User: The target is bacterial ribose 5-phosphate isomerase B.

Target sequence: MKIGISNDHAAVELKQAIIKHLEAKGHEVVNYGTDSTESCDYPIAGKRIGEAVRDKEVDCGISICGTGIGVSLAANKVKGVRAACVSEPVSAMLSKNHNNANVICFGARIVGEELAKAIVDAWLDTPFDGGERHLRRVKMIMDIEK

Starting minibinder: GLSAREEYDARVEREFSGYHEIAKEHLENASDSERKLAVRFFRRVARRHADNEFLRRALREVEEIYRRFQ

Co-folded model of the target and the binder:
Amino acid sequence: MKIGISNDHAAVELKQAIIKHLEAKGHEVVNYGTDSTESCDYPIAGKRIGEAVRDKEVDCGISICGTGIGVSLAANKVKGVRAACVSEPVSAMLSKNHNNANVICFGARIVGEELAKAIVDAWLDTPFDGGERHLRRVKMIMDIEK
Amino acid sequence: GLSAREEYDARVEREFSGYHEIAKEHLENASDSERKLAVRFFRRVARRHADNEFLRRALREVEEIYRRFQ
């Protein structure tokens, strides 16, 4: 898959670790984030990954800030984006399985590197359920932004 | 003090202890398909850390819960 990743200054090392992890699994990763630890505004990262997913530059996206919350809020303002902020693999897998999340977000100050890899794997490798109930509710979510 | 290996193992335990508890609760309340997915991902974590005693024990507990629903 082609996977976009973005981050703010809190998540430079974690982003780099996730890139290595995904590339080792055979994915192509596009780095939209900062490689500098100089302070920067997380909405830039969230907006950029949202646009990349909306515009089909990538198949899906990952965005990381201190808590993951800010980048998820920003990404969700971009049309077509369903960003889920999670802190462990059960919610990561359910965000895909139930909610068809096309962006996953988490916090570099909340999760460690090994847990983050497990989060990404669970989200990425879980299929969307595709059942009527989940399809209908995802459509209801998307209709809100119209 | 702790050896480098012991420090790493302790860090892994700290990272995954919350996930372990959440996974057990999820298995008790999930559908059959959700249980299969959750156990599959927990097994992957345990395999990545095959030498970690906490995750070995945690996997046994997760598998025991899963077995009750089979």

Expert: All structures and binding outcomes here are computed predictions, not measurements.

User: What happens with alanine in place of the binder's Glu34 and isoleucine in place of Ala38?

Expert: The modelled interaction gets much weaker. Glu34 rests against target Leu94 and hydrogen-bonds to target His98, and alanine loses both contacts. Position 38 switches from the target's Met93 to its Val90. Either mutation could be responsible, and the starting design remains the current lead.

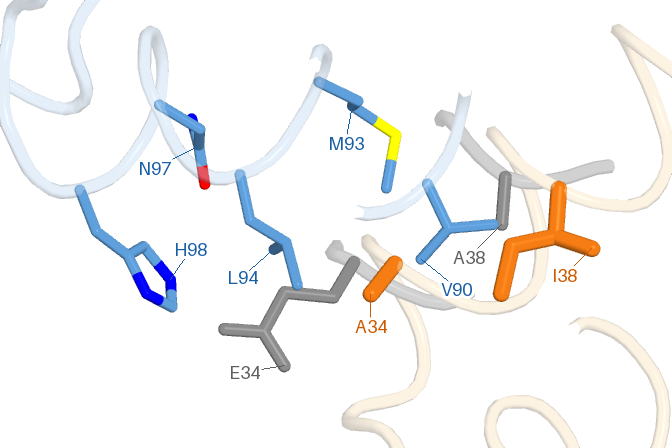
Alanine in place of Glu34 and isoleucine in place of Ala38, with old side chains gray, new ones orange, and target residues including Val90, Met93 and His98 blue. These views use one predicted model apiece and draw its polar contacts as dashes; a bond that most other predictions lack is treated as absent in the text.

User: What about leucine in place of Tyr8, glutamate in place of Tyr19 and leucine in place of Arg48?

Expert: These are expected to hurt badly, leaving no reliable binding pose. Tyr19 normally covers target Pro89 and Val90, a nonpolar patch that probably suits a charge poorly. Leucine also cannot reproduce Arg48's salt bridge to target Glu114.

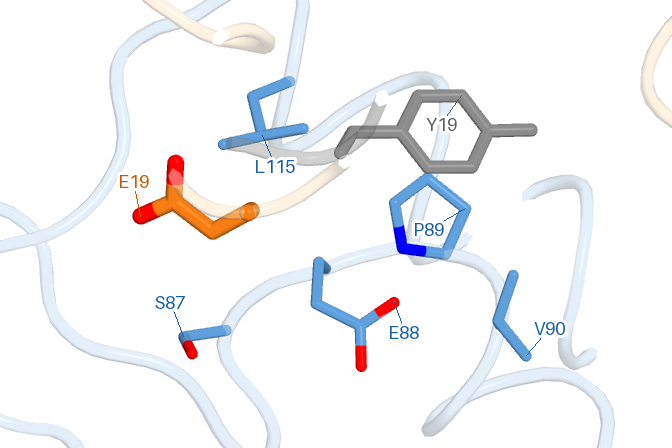
Glutamate in place of Tyr19, with target Glu88, Pro89, Val90 and Leu115.

User: And asparagine in place of Tyr8, with phenylalanine in place of Leu37?

Expert: The modelled interaction becomes far weaker, and the binder's placement is uncertain. In the current lead, Tyr8 only grazes target Glu114, while Leu37 meets target Met93. A ring may fit poorly at 37, but its effect is not isolated.

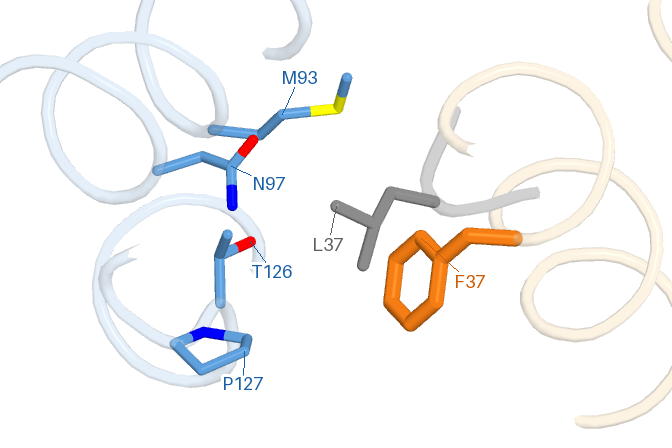
Phenylalanine in place of Leu37, overlaid on the earlier pose beside target Met93 and Pro127.

User: How about valine in place of Tyr19, again with phenylalanine in place of Leu37?

Expert: This pair is expected to hurt greatly. Valine keeps target Pro89 but loses Val90, and position 37 trades target Met93 for Pro127. The binder's Phe41 also leaves target Asp125 and Thr126 for Pro89 and Ala118, suggesting that the second helix sits differently.

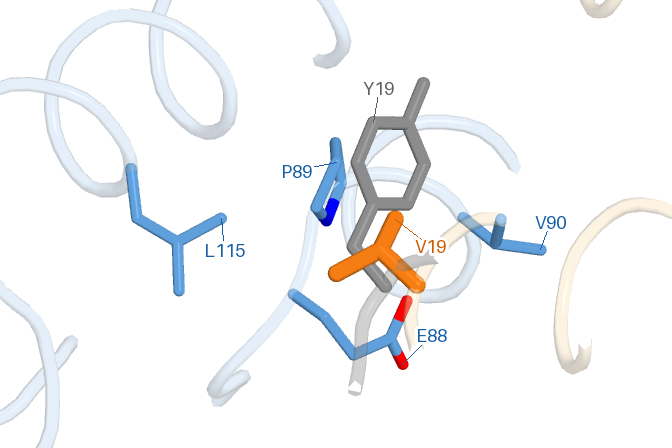
Valine in place of Tyr19, with target Pro89 and Val90.

User: What of aspartate in place of Glu15, leucine in place of Glu34 and tryptophan in place of Phe41?

Expert: The modelled interaction weakens sharply, with no dependable pose. Aspartate may be too short for Glu15's hydrogen bonds to the target backbone at Glu114 and Leu115. Leucine cannot keep the bond to target His98, and tryptophan may crowd Phe41's site between target Met93 and Asp125.

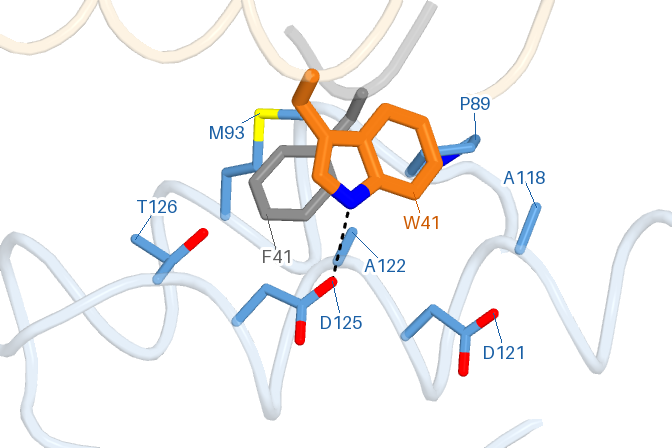
Tryptophan in place of Phe41, with target Met93, Ala122, Asp125 and Thr126.

User: What does arginine in place of Glu34 do, with tyrosine in place of Arg48?

Expert: Together they are expected to hurt considerably. Arg34 keeps the target's Leu94 and His98, and adds a hydrogen bond to its His134 and a salt bridge to its Asp129. However, it approaches the positive target Arg133, and Tyr48 loses the salt bridge to target Glu114. Those costs may outweigh the gains.

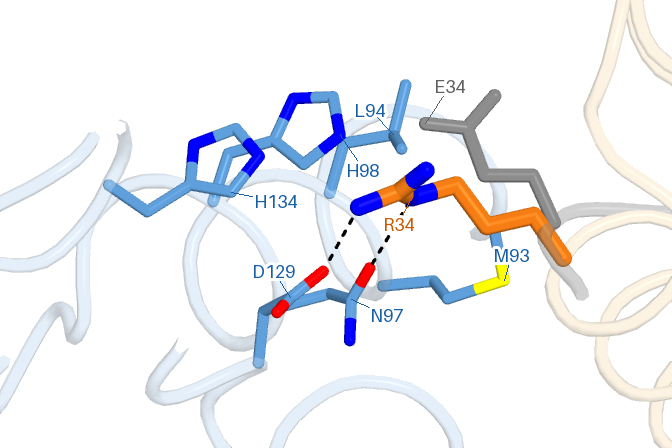
Arginine in place of Glu34, with target Leu94, His98, Asp129 and His134.

User: What about leucine in place of Ala23 and alanine in place of Arg60?

Expert: The modelled interaction gets stronger, making this variant the current lead. On the first helix, Ala23 scarcely reaches target Val90, whereas leucine sits against it. The binder's Tyr19 gains target Leu115, although some contacts with target Met93 and Thr126 disappear. Position 60, on the third helix, has no lasting contact either way, so nonpolar packing by Leu23 is the likelier cause. Both mutations carry forward.

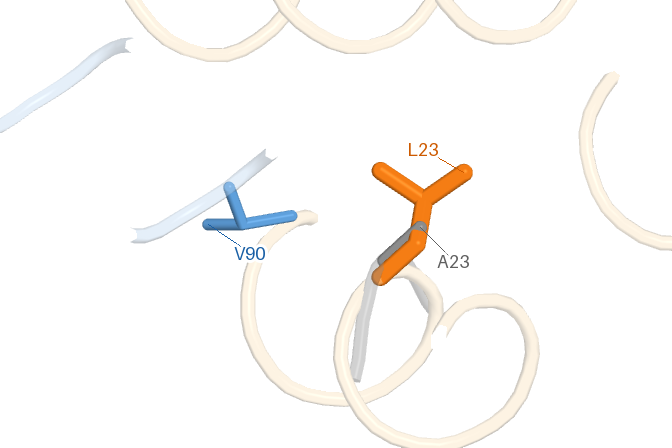
Leucine in place of Ala23, with target Val90.

User: And lysine in place of Arg48, with alanine in place of His49?

Expert: They are expected to hurt. In the current lead, Arg48 forms salt bridges with target Glu114 and Asp121, which lysine fails to keep despite its matching charge. In the adjoining loop, Ala49 loses histidine's contact with target Glu114. Gains at the binder's Tyr8 and Phe16 apparently do not compensate.

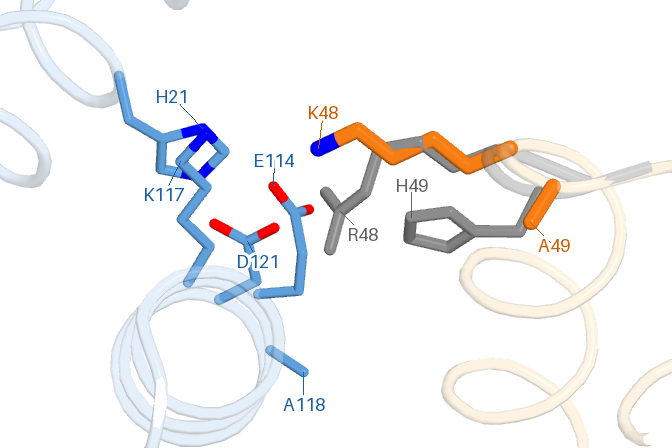
Lysine in place of Arg48 and alanine in place of His49, with target Glu114 and Asp121.

User: How about proline in place of Glu15, aspartate in place of Tyr19 and leucine in place of Phe41?

Expert: A much weaker modelled interaction results, without a trustworthy pose. Proline cannot make Glu15's hydrogen bonds and may distort the first helix. Aspartate brings charge to where Tyr19 meets nonpolar residues, and leucine may fill less of the space beside target Met93 and Ala122.

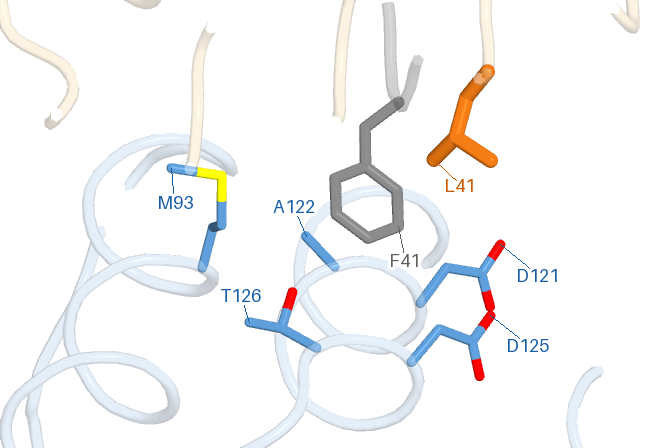
Leucine in place of Phe41, overlaid on the earlier pose beside target Met93, Ala122 and Asp125.

User: What happens with methionine in place of Ile22, isoleucine in place of Leu23 and glutamine in place of Leu37?

Expert: The combination is expected to hurt severely. Met22 retains target Glu88 but loses Val90, which Ile23 still reaches. Position 37 makes only glancing contact before and after. Poorer coverage of target Val90 may contribute, though the contacts change little for so large a drop.

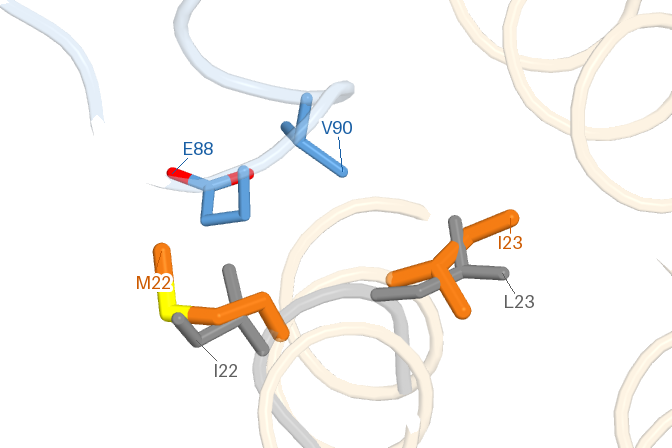
Methionine in place of Ile22 and isoleucine in place of Leu23, with target Glu88 and Val90.

User: What of serine in place of Val12, glutamine in place of Leu37 and aspartate in place of His49?

Expert: The modelled interaction gets far weaker. Position 12 has no stable target contact in either form, and 37 stays marginal. Asp49 loses the contact with target Glu114, plausibly because the two negative charges repel.

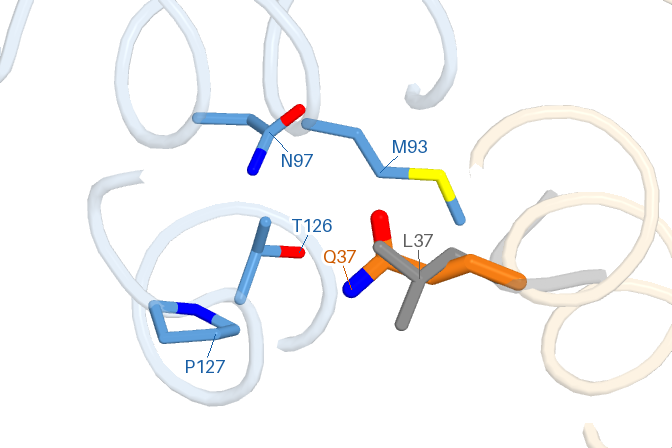
Glutamine in place of Leu37, with target Met93, Thr126 and Pro127.

User: And threonine in place of Tyr19, with phenylalanine in place of Leu37?

Expert: These are expected to hurt a great deal. Threonine keeps target Pro89 but gives up Val90 and Leu115. Phe37 meets target Pro127, while the binder's Phe41 exchanges target Asp125 for Pro89. This resembles the valine variant, but both contain Phe37, so the smaller residue at 19 cannot take all the blame.

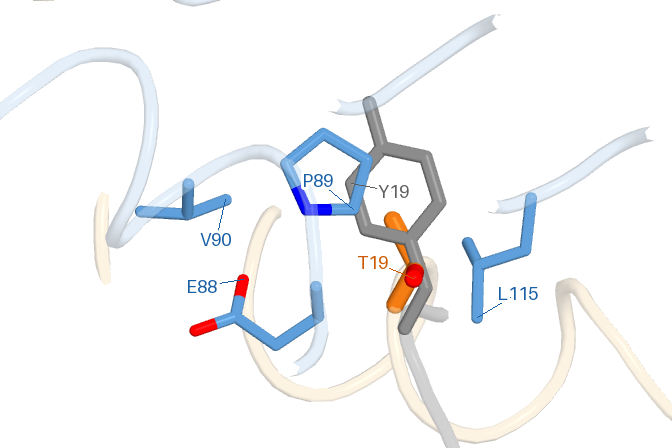
Threonine in place of Tyr19, with target Pro89, Val90 and Leu115.

User: What about glutamate in place of Tyr8, leucine in place of Ile22 and isoleucine in place of Leu23?

Expert: The modelled interaction is much weaker. Glu8 loses tyrosine's faint contact with target Glu114, which may repel it. Ile23 keeps target Val90, but Leu22 loses it as methionine does, suggesting that shape matters at 22.

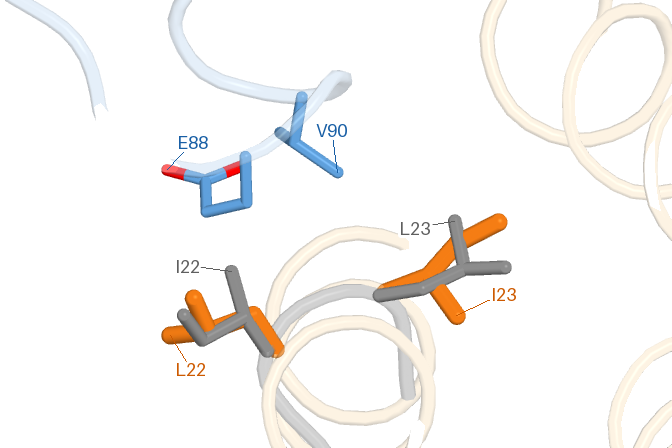
Leucine in place of Ile22 and isoleucine in place of Leu23, with target Glu88 and Val90.

User: How do tyrosine in place of Glu15, proline in place of Tyr19 and leucine in place of Val45 fare?

Expert: They are expected to hurt heavily, and no clear pose emerges. Likely causes are losing the carboxylate that bonds to the target backbone and replacing a well-packed ring with a helix breaker. Val45 only brushes target Ala118, so leucine's role is unclear.

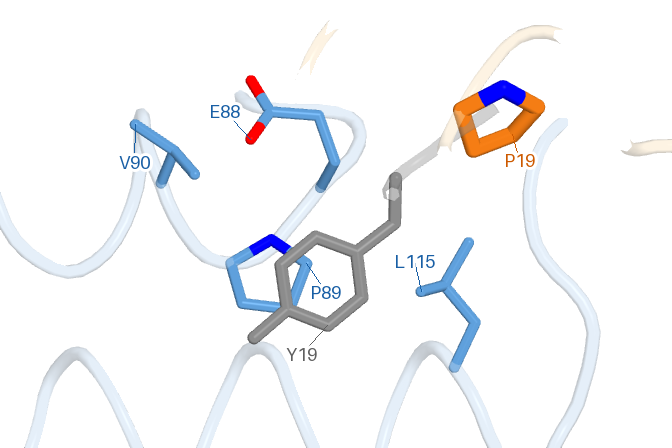
Proline in place of Tyr19, overlaid on the earlier pose beside target Pro89, Val90 and Leu115.

User: What of methionine in place of Phe16, tryptophan in place of Tyr19 and leucine in place of Ile22?

Expert: The modelled interaction weakens greatly, so the current lead stands. Met16 preserves the contacts with target Glu114 and Leu115. Trp19 reaches target Pro89, Leu115 and now Ala118, but both it and Leu22 lose target Val90, which again may be the costly part.

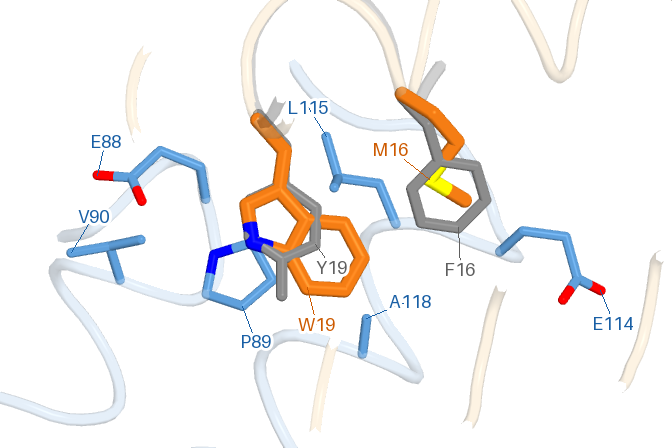
Tryptophan in place of Tyr19 and methionine in place of Phe16, with target Pro89, Val90, Leu115 and Ala118.

User: What about phenylalanine in place of Tyr8, phenylalanine in place of His26 and tyrosine in place of His49?

Expert: These are expected to help, and the variant becomes the current lead. Phe8 settles against target Glu114, and Tyr49 adds a hydrogen bond to it. Phe26 keeps target Val90 and Leu94 and regains Met93, plausibly because a nonpolar ring suits that patch. The binder's Glu15 also gains a hydrogen bond to the backbone of target Glu113. No single mutation can be credited.

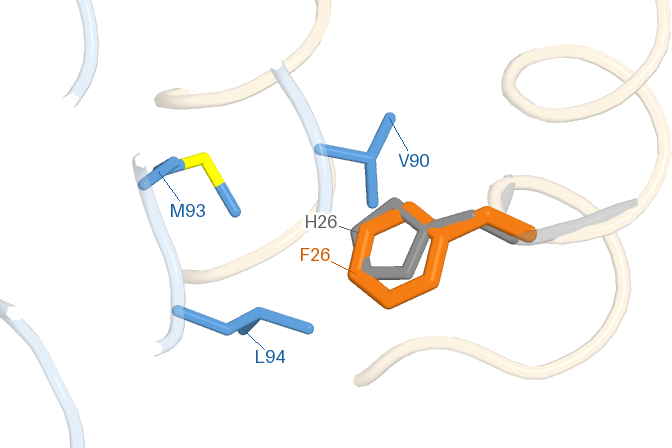
Phenylalanine in place of His26, with target Val90, Met93 and Leu94.

User: Which design comes out best, and what does this target want from a binder?

Expert: The predictions favor that last variant, which differs from the start by Phe8, Leu23, Phe26, Tyr49 and Ala60.

Final sequence: GLSAREEFDARVEREFSGYHEILKEFLENASDSERKLAVRFFRRVARRYADNEFLRRALAEVEEIYRRFQ

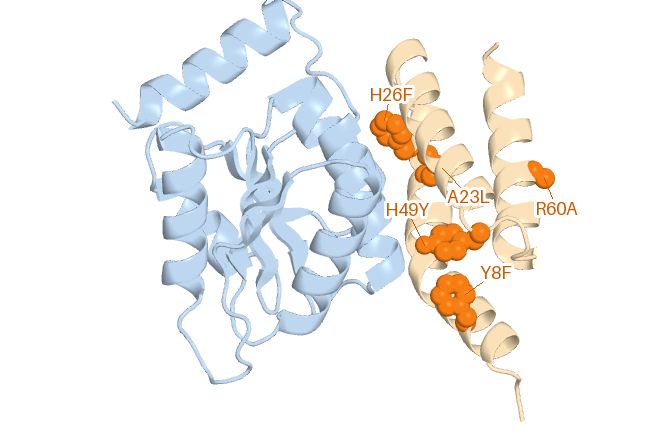
The final complex, with the target pale blue, the binder pale orange and the mutated side chains as orange spheres.

Its confidently predicted interface favors nonpolar coverage around target Pro89, Val90, Met93 and Leu94. The binder's first helix supplies rings at Tyr19 and Phe26 and aliphatic side chains at Ile22 and Leu23. On its second helix, Leu37, the small Ala38 and Phe41 meet target Met93.

Around target Glu114, the predictions favor the binder's Glu15 for hydrogen bonds to the backbone, Phe8 and Phe16 for packing, and Tyr49 for a further hydrogen bond. Elsewhere, the binder's Glu34 bonds to target His98, and its Arg44 pairs with target Asp125. Binder Arg48 stays, but its value is uncertain, since it ends up without salt bridges and near the positive target Lys117.

The predictions disfavor variants that pull away from target Val90, put proline in the first helix, shrink or charge position 19, place acids at 8 or 49, or replace the binder's Glu15, Glu34, Leu37 or Phe41. Because every variant combines mutations, these preferences for individual positions remain inferences.